# Side-chain replacements in a minibinder for a NUDIX domain-containing protein

The target is a NUDIX domain-containing protein.

Target sequence: MDTVRNFPITGILKPADATAVIIWTPDGRYLMQVRDDIPGIFYPGHYGLFGGAREDGETFEECAIREVREELDLDIRGHLRPFTSCMLGFEPFGYGRVERVFFDCCLPEDALTGLVLTEGQRYELIDGETLLSMKRVTPYDAFALWQHINVRNSPAR

Starting binder sequence: EEDFPYRFELDFSSAPAQEVLRRWMLGPPDDDDEDRRPNADELMRELAAAGAVRFPGDDELRERLLR

A model of the two together, with the target as the first chain:
């Protein structure tokens, strides 16, 4: 299929199993990374979740803990809950199916101030309703956030 | 690995789904078309209309998210 090959993507679009963490507060705000706005990276200047590709020998939970510690110097061990998984069917583009799993992690706001950001321009706490209306959220994270914001007040499954 | 309470699938096998992917998902947004870029709810509804979104075995979630 020519769509992916001909699209002007200058970063690495390599579908791989990955994890992301929805870090949020009890009053309904979400900790979002603002990605560097430079040419050659994937979704420059967009809002996204913290996380990354799973390394050999890691569980998804171990990956989440490692990535958040690396990116924010924040220890989320013991605060993670499995939330949703997404199967991405990239077969038409010459890739296999890949899985992106999402944990959530609810923390009080004062645990989220003063964090050390090692990647991206900055982080922001954004109210969930505001986040739903935003246009510069990476699509892969946006779907999980949309789901979380719509179900977060429902009985646990 | 673990019990995830939710799951969904994105299926890009159809031409309409591939058009949504090409236009809105595979790269930086087109700044000339920023006023036309969908938010997450609108994008999900476009993908659903293109047959690209599935909630396997979870009609309740589908109805809640895509009503």
């Amino acid at each position: 299929m020519d769509t992916v090959r001909n699209f002007p993507i200058t970063g690495i679009l390599k579908p791989a199993d990955a994890t992301a963490v929805i870090i949020w507060t009890p009053d309904g705000r979400y900790l979002m990374q603002v990605r560097d706005d430079i040419p050659g990276i994937f979704y420059p200047g967009h809002y996204g979740l913290f996380g990354g590709a799973r390394e050999d020998g890691e569980t998804f939970e171990e990956c989440a803990i490692r990535e958040v510690r690396e990116e924010l110097d924040l220890d989320i061990r013991g605060h993670l809950r499995p939330f949703t998984s997404c199967m991405l069917g990239f077969e038409p583009f010459g890739y296999g199916r890949v899985e992106r799993v999402f944990f959530d992690c609810c923390l009080p706001e004062d645990a989220l101030t003063g964090l050390v950001l090692t990647e991206g321009q900055r982080y922001e706490l954004i109210d969930g309703e505001t986040l739903l209306s935003m246009k510069r959220v990476t699509p892969y994270d946006a779907f999980a956030l949309w789901q979380h914001i719509n179900v977060r007040n429902s009985p646990a499954r | 690995e673990e019990d995830f309470p939710y799951r969904f699938e994105l299926d890009f096998s159809s031409a309409p789904a591939q058009e949504v992917l090409r236009r809105w998902m595979l790269g930086p947004p087109d700044d000339d078309d920023e006023d036309r870029r969908p938010n997450a709810d609108e994008l999900m509804r476009e993908l659903a209309a293109a047959g690209a979104v599935r909630f396997p075995g979870d009609d309740e979630l589908r109805e809640r998210l895509l009503r």

All structures and binding outcomes here are computational estimates; none has been measured.

## E1K+F4D+E34D

With E1K+F4D+E34D, computed binding goes down sharply from the starting design. The binder's Phe4 lies against target Pro82, Phe83, Thr84, Val101 and Phe103, whereas aspartate keeps only Thr84. Binder Asp34 preserves the salt bridge to target Arg136, and position 1 has little contact to lose. Stripping the ring from a hydrophobic patch is the likeliest cause, though it is not tested alone.

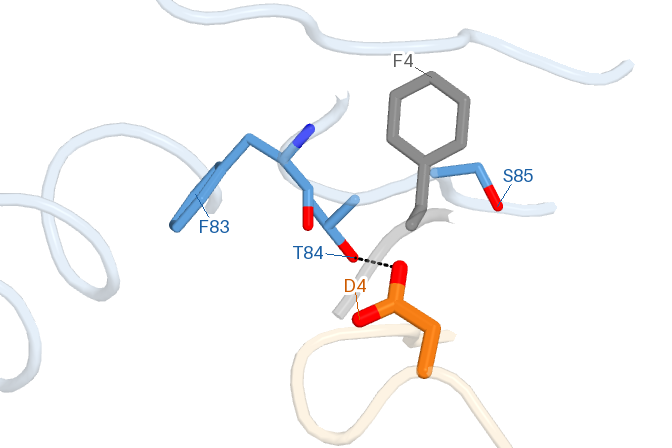
F4D beside target Phe83, Thr84 and Ser85, with the old side chain overlaid in gray, the new one in orange and the target in blue. Here and below, any dashes link polar atoms that lie close in one sampled model; the discussion ignores those that don't recur across predictions.

## D3L+L47F+E60L

D3L+L47F+E60L leaves predicted affinity about the same, so the starting design stays. Either side chain at binder position 47 meets target Phe143, and position 3 only grazes target Pro82. The binder gives up Glu60's salt bridge to target Arg157, which suggests that this pairing is dispensable.

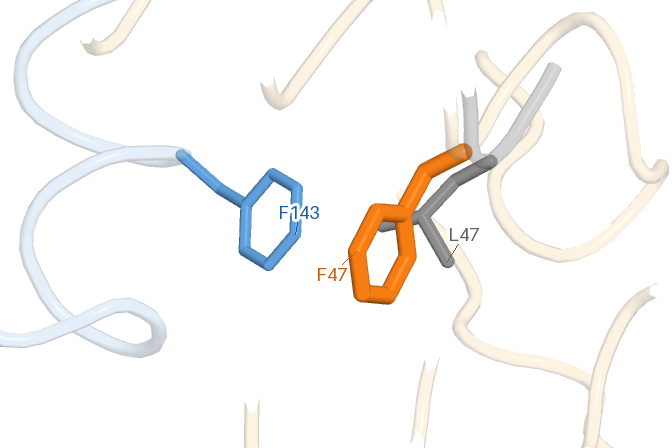
L47F beside target Phe143.

## G27A

G27A makes no real difference to the prediction and is not kept. This binder loop glycine only brushes target Tyr43, and alanine finds no lasting partner, so little changes at the interface.

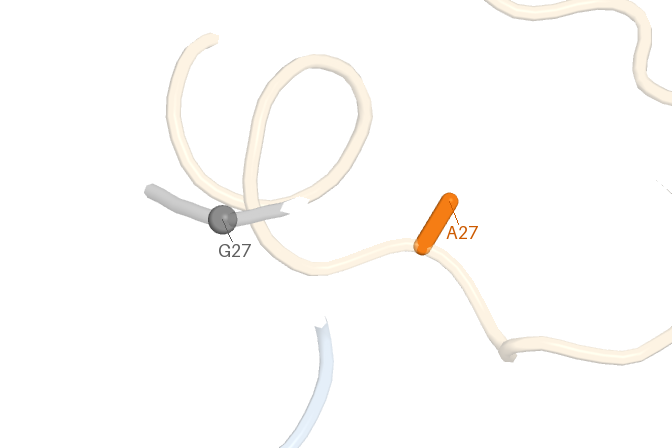
G27A, with no target residue close enough to draw.

## F4Y+R37S

F4Y+R37S is expected to reduce affinity. Binder Ser37 retains the backbone hydrogen bond to target Lys135, while Tyr4 covers much of the old patch but exchanges target Phe103 for Ser85. A hydroxyl may suit that greasy surface poorly, although losing the arginine could also matter.

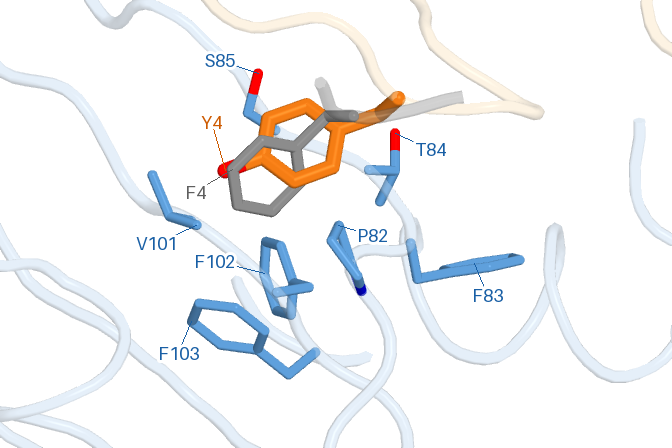
F4Y among target Pro82, Phe83, Ser85, Val101 and Phe103.

## F8L

F8L comes out ahead in the prediction and becomes the running best. Position 8 sits on the binder strand that pairs with target Ser85 and Met87. Leucine keeps those backbone hydrogen bonds and the contacts with target Cys86 and Phe143, losing Gln147. Elsewhere, binder Leu21 reaches target Phe90 and binder Trp24 bonds to target Tyr43. The benefit may lie in this wider resettling, since the local contacts do not explain it.

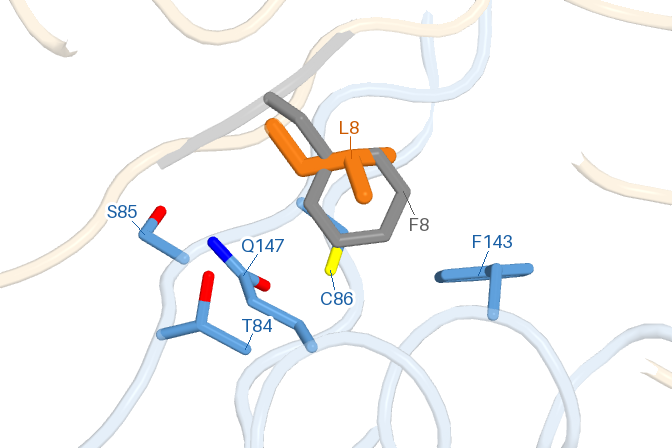
F8L beside target Ser85, Cys86, Phe143 and Gln147.

## W24F+M44F

Adding W24F+M44F leaves computed binding level with the running best, and the pair is set aside. Binder Phe24 makes the same backbone hydrogen bond to target Tyr43, which needs no particular ring. On the binder's second helix, Phe44 rests against target Phe143 and Trp146, just as methionine does.

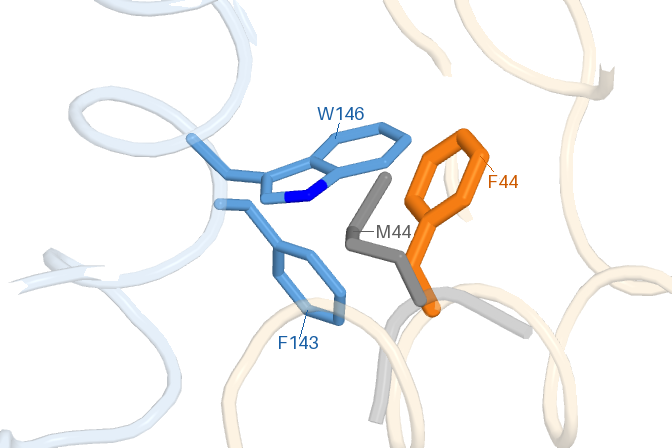
M44F beside target Phe143 and Trp146.

## P5Y+S13E

The P5Y+S13E design falls far behind in the prediction. Binder Pro5 touches target Pro82, Phe83 and Arg157; tyrosine keeps only Phe83, adding a backbone hydrogen bond there, while neighboring binder Tyr6 loses its backbone pairing with target Ser85. Binder position 13 remains peripheral. Proline's rigidity may set up the entry into the strand, but the replacements are not separated.

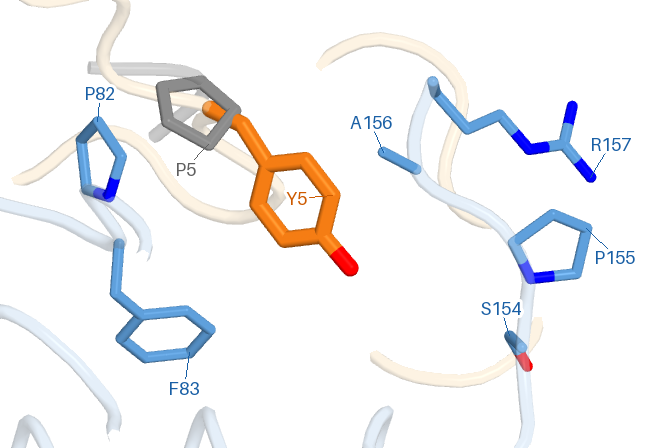
P5Y near target Pro82, Phe83 and Arg157.

## L21E+R37P

Computed binding goes down with L21E+R37P. Binder Leu21 sits among target Phe7, Phe90 and Phe93; glutamate retains only Phe93, though it hydrogen-bonds to target Tyr140. At binder position 37, proline loses both the contact with target Tyr43 and the backbone bond to Lys135. A charge among aromatic rings and a loosened loop could each be costly.

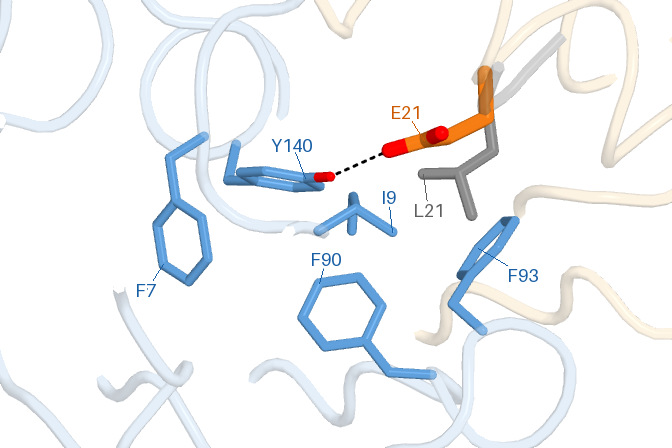
L21E among target Phe7, Phe90, Phe93 and Tyr140.

## F12Q+F55A

F12Q+F55A roughly ties with the running best in the prediction and is not adopted. The binder loses Phe12's contact with target Phe90 and Phe55's with target Trp146 and Gln147. It also shifts, forming new contacts around target Ser85. These may compensate, so the tie does not show that the rings are idle.

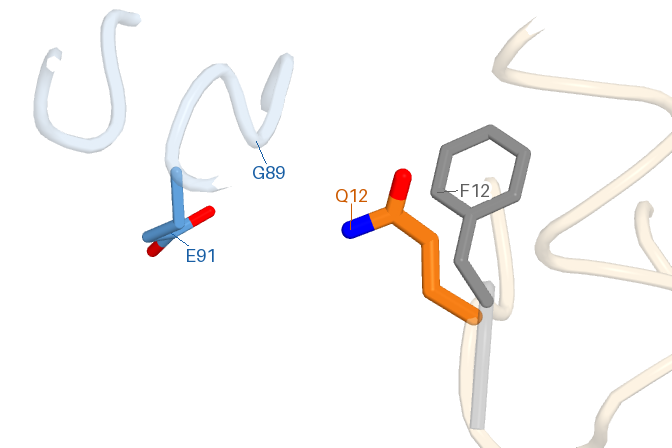
F12Q near target Gly89 and Glu91.

## L61R+L65V

L61R+L65V, on the binder's third helix, comes out behind in the prediction. Leu61 leans on target Val151, which arginine only skims. Binder Val65 keeps target Trp146 and adds Asn150, while binder Asp58 loses its salt bridge to target Arg157. Lost hydrophobic contact, or valine's weaker preference for helices, may be responsible.

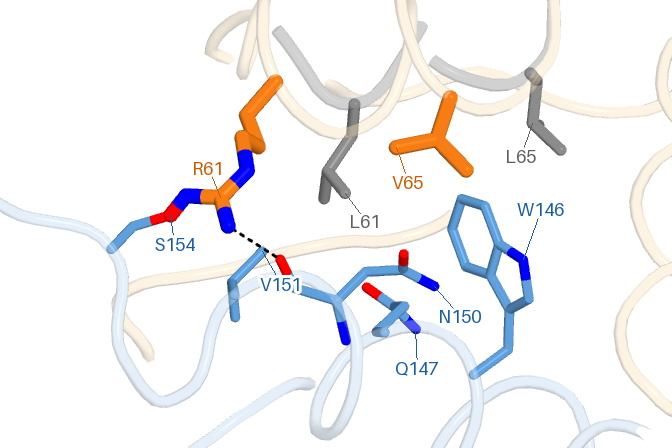
L61R+L65V opposite target Trp146, Asn150, Val151 and Ser154.

## M25S

Predicted affinity holds steady with M25S, and methionine stays. This binder loop position trades target Pro139 for Phe7, suggesting that it does not need a long hydrophobic side chain.

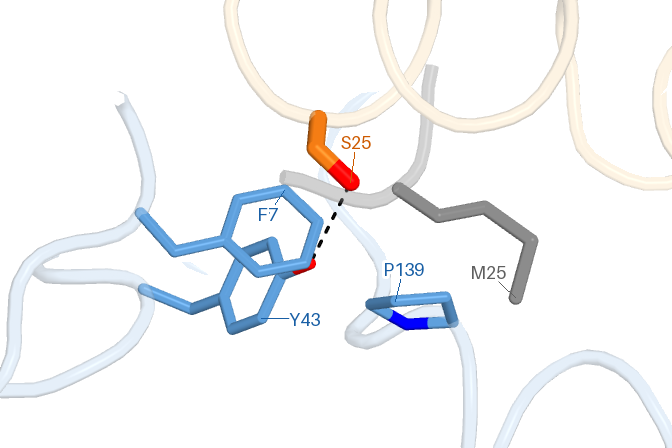
M25S near target Phe7, Tyr43 and Pro139.

## L8W

L8W is expected to leave affinity essentially unchanged, so leucine remains. Tryptophan preserves the strand pairing and the contacts with target Cys86 and Phe143, and extends to Trp146 and Gln147. The site evidently accepts bulk, so smaller size alone is unlikely to explain leucine's advantage over phenylalanine.

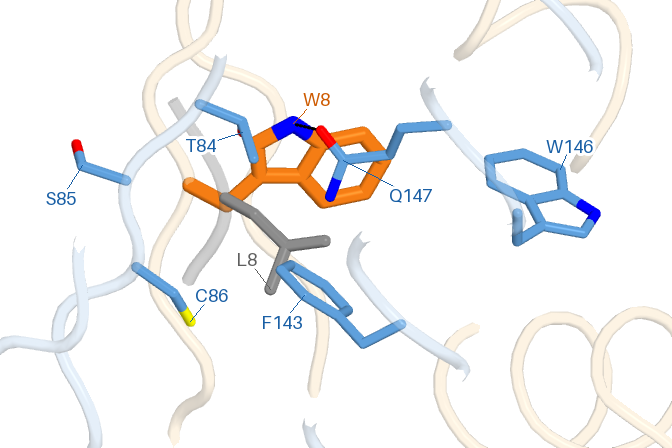
L8W beside target Cys86, Phe143, Trp146 and Gln147.

## L26I+G27V

With L26I+G27V, computed binding hardly moves, and neither replacement is kept. Binder Leu26 touches target Phe7, Pro8 and Ile9, but isoleucine reaches only Ile9. Binder position 27 also loses its backbone hydrogen bond to target Tyr43. These loop contacts seem to contribute little.

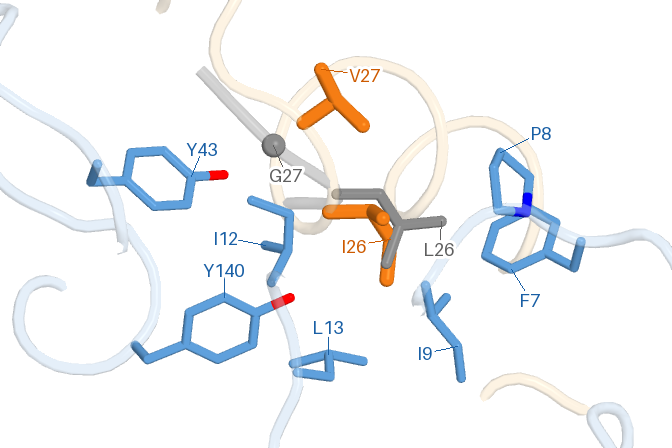
L26I+G27V near target Phe7, Pro8, Ile9, Ile12 and Tyr43.

## R22H+E42L

R22H+E42L is neutral in the prediction, leaving the running best in place. Binder His22 finds target Phe7 where arginine has no stable partner, and Leu42 drops a marginal approach to target Lys135. Both positions appear peripheral.

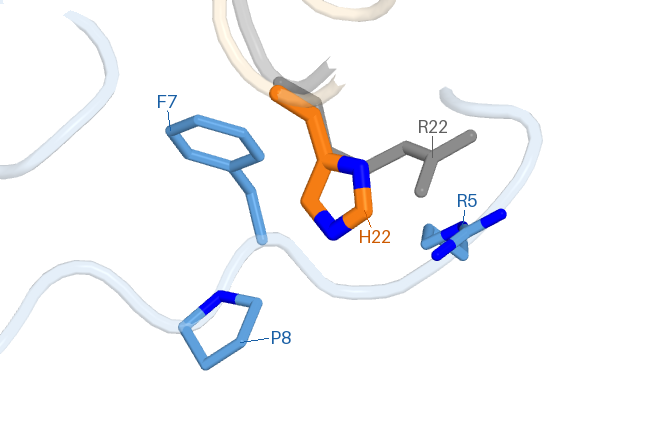
R22H near target Arg5, Phe7 and Pro8.

## L26F

L26F brings no appreciable change in expected affinity and is not carried forward. The binder's new ring keeps target Pro8 and Ile9 and swaps Phe7 for Phe93, apparently an even exchange of hydrophobic partners.

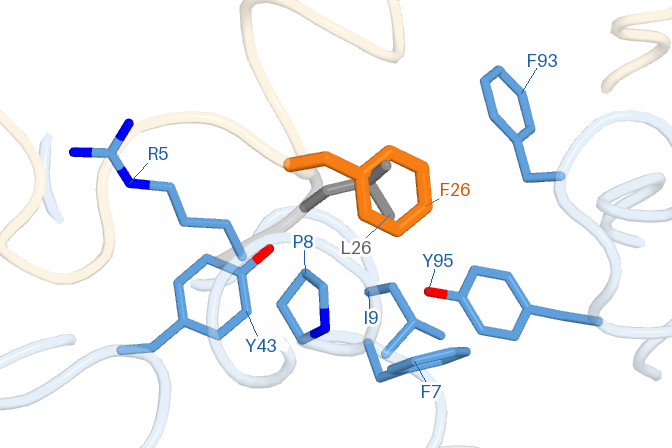
L26F among target Phe7, Pro8, Ile9 and Phe93.

## L8N+L10Q

L8N+L10Q lowers computed binding. The binder's leucines cover target Cys86, Leu88 and Phe143. With amides in their place the strand slips: binder Gln10 takes over position 8's backbone pairing with target Ser85 and Met87, and Asn8 bonds to target Gln147. Hydrophobic side chains probably help hold this strand in register.

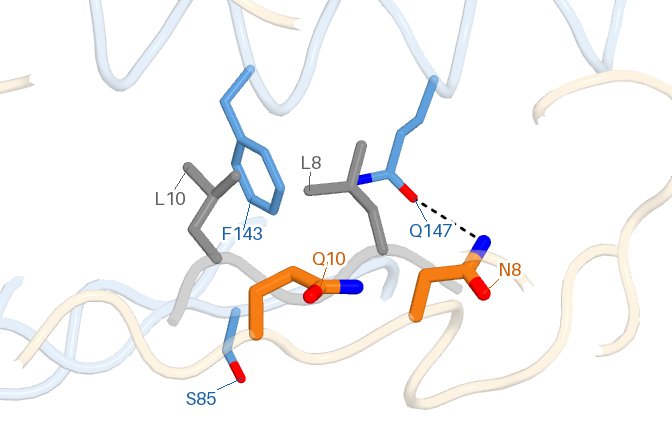
L8N+L10Q beside target Ser85, Phe143 and Gln147.

## L26P+N39T+A40V

L26P+N39T+A40V is expected to enhance affinity, and joins F8L in the running best. Binder Ala40 engages only target Leu132; valine adds a backbone hydrogen bond with Met134 and nonpolar contacts with Val137 and Ala142. Binder Thr39 meets target Ser133 and Lys135, Pro26 turns to target Tyr43, and binder Trp24 now lies against target Val137. Better filling by valine is a plausible explanation, but the credit belongs to the set.

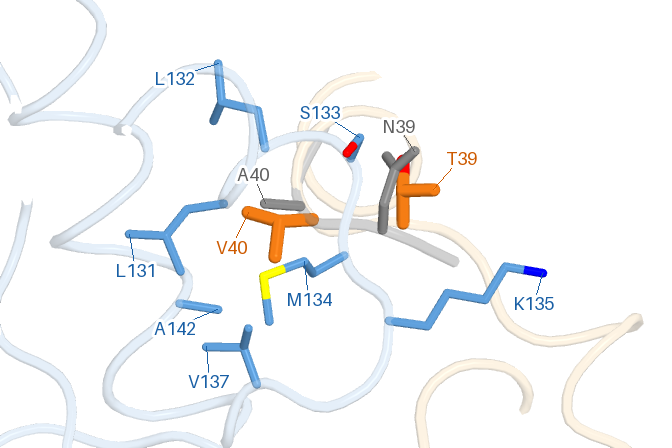
N39T+A40V beside target Leu132, Met134, Lys135, Val137 and Ala142.

## F12W+R22V+L43W

The prediction puts F12W+R22V+L43W behind the running best. Binder Phe12 and Leu43 both touch target Phe143; the tryptophans leave it, reaching target Phe7 and Pro139 respectively. Binder Leu8 also loses target Cys86 and Phe143, while Val22 picks up target Thr3. The larger rings may disrupt the cluster around Phe143.

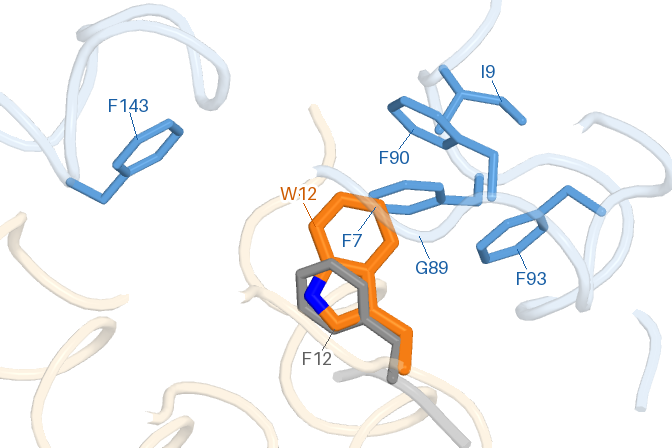
F12W among target Phe7, Phe90, Phe93 and Phe143.

## W24F+M44F with Pro26, Thr39 and Val40

On this background, W24F+M44F raises computed binding and is kept. Binder Trp24 now lies against target Val137, Pro139 and Ala142; phenylalanine retains these and adds Lys135, giving up a hydrogen bond to the Val137 backbone. Binder Phe44 again keeps methionine's partners, target Phe143 and Trp146. The changed surroundings of position 24 may explain why a previously neutral pair helps, though neither replacement is isolated.

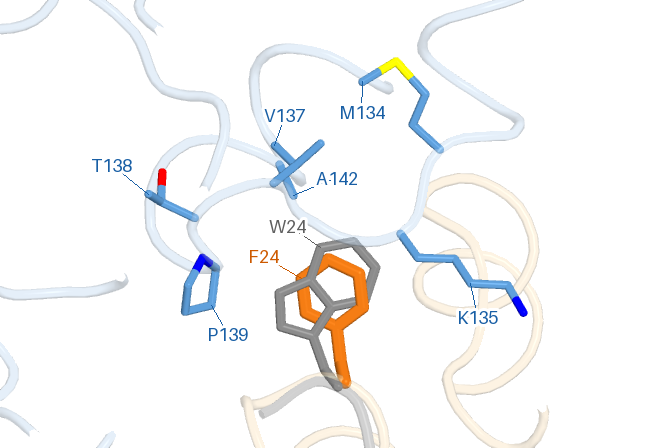
W24F beside target Lys135, Val137, Pro139 and Ala142.

## F8L+W24F+L26P+N39T+A40V+M44F

The best design overall combines these replacements and comes out far ahead of the start, with a confidently predicted interface.

Final sequence: EEDFPYRLELDFSSAPAQEVLRRFMPGPPDDDDEDRRPTVDELFRELAAAGAVRFPGDDELRERLLR

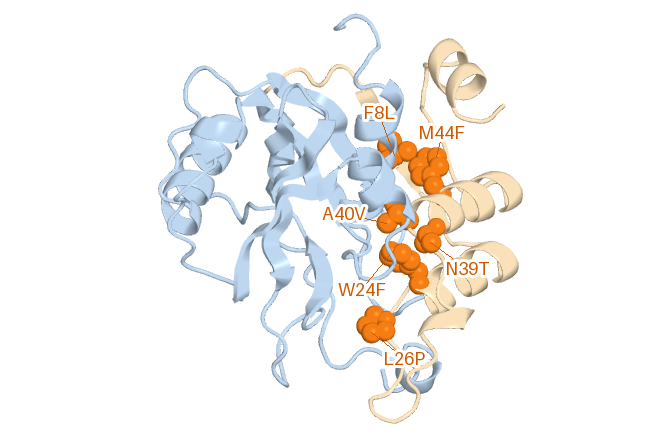
The final complex, with the target in pale blue, the binder in pale orange and the replaced side chains as orange spheres.

## What the predictions favor against this target

The predictions favor a binder strand whose Tyr6, Leu8 and Leu10 pair with the target backbone from Phe83 to Gly89. Phe4 and Pro5 lead into it, with the ring covering the patch around target Val101 and Phe103. Binder positions 8 and 10 do best with hydrophobic side chains, and leucine and tryptophan fare alike at 8.

Nonpolar packing surrounds that strand. Binder Phe12, Leu43, Phe44 and Leu47 gather on target Phe143, Leu21 meets target Phe90 and Phe93, and Leu65 lies along the target helix at Trp146. Binder Phe24 and Val40, each introduced with other replacements, cover target Val137 and Ala142.

Designs fare worse when they include acidic residues at binder position 4 or 21, amides at 8 and 10, tyrosine at 4 or 5, tryptophans at 12 and 43, or Arg61 with Val65, although all these warnings come from combined replacements. Changes confined to binder loop positions 25 to 27 make little difference, and a neutral pair can be worth revisiting once its surroundings change.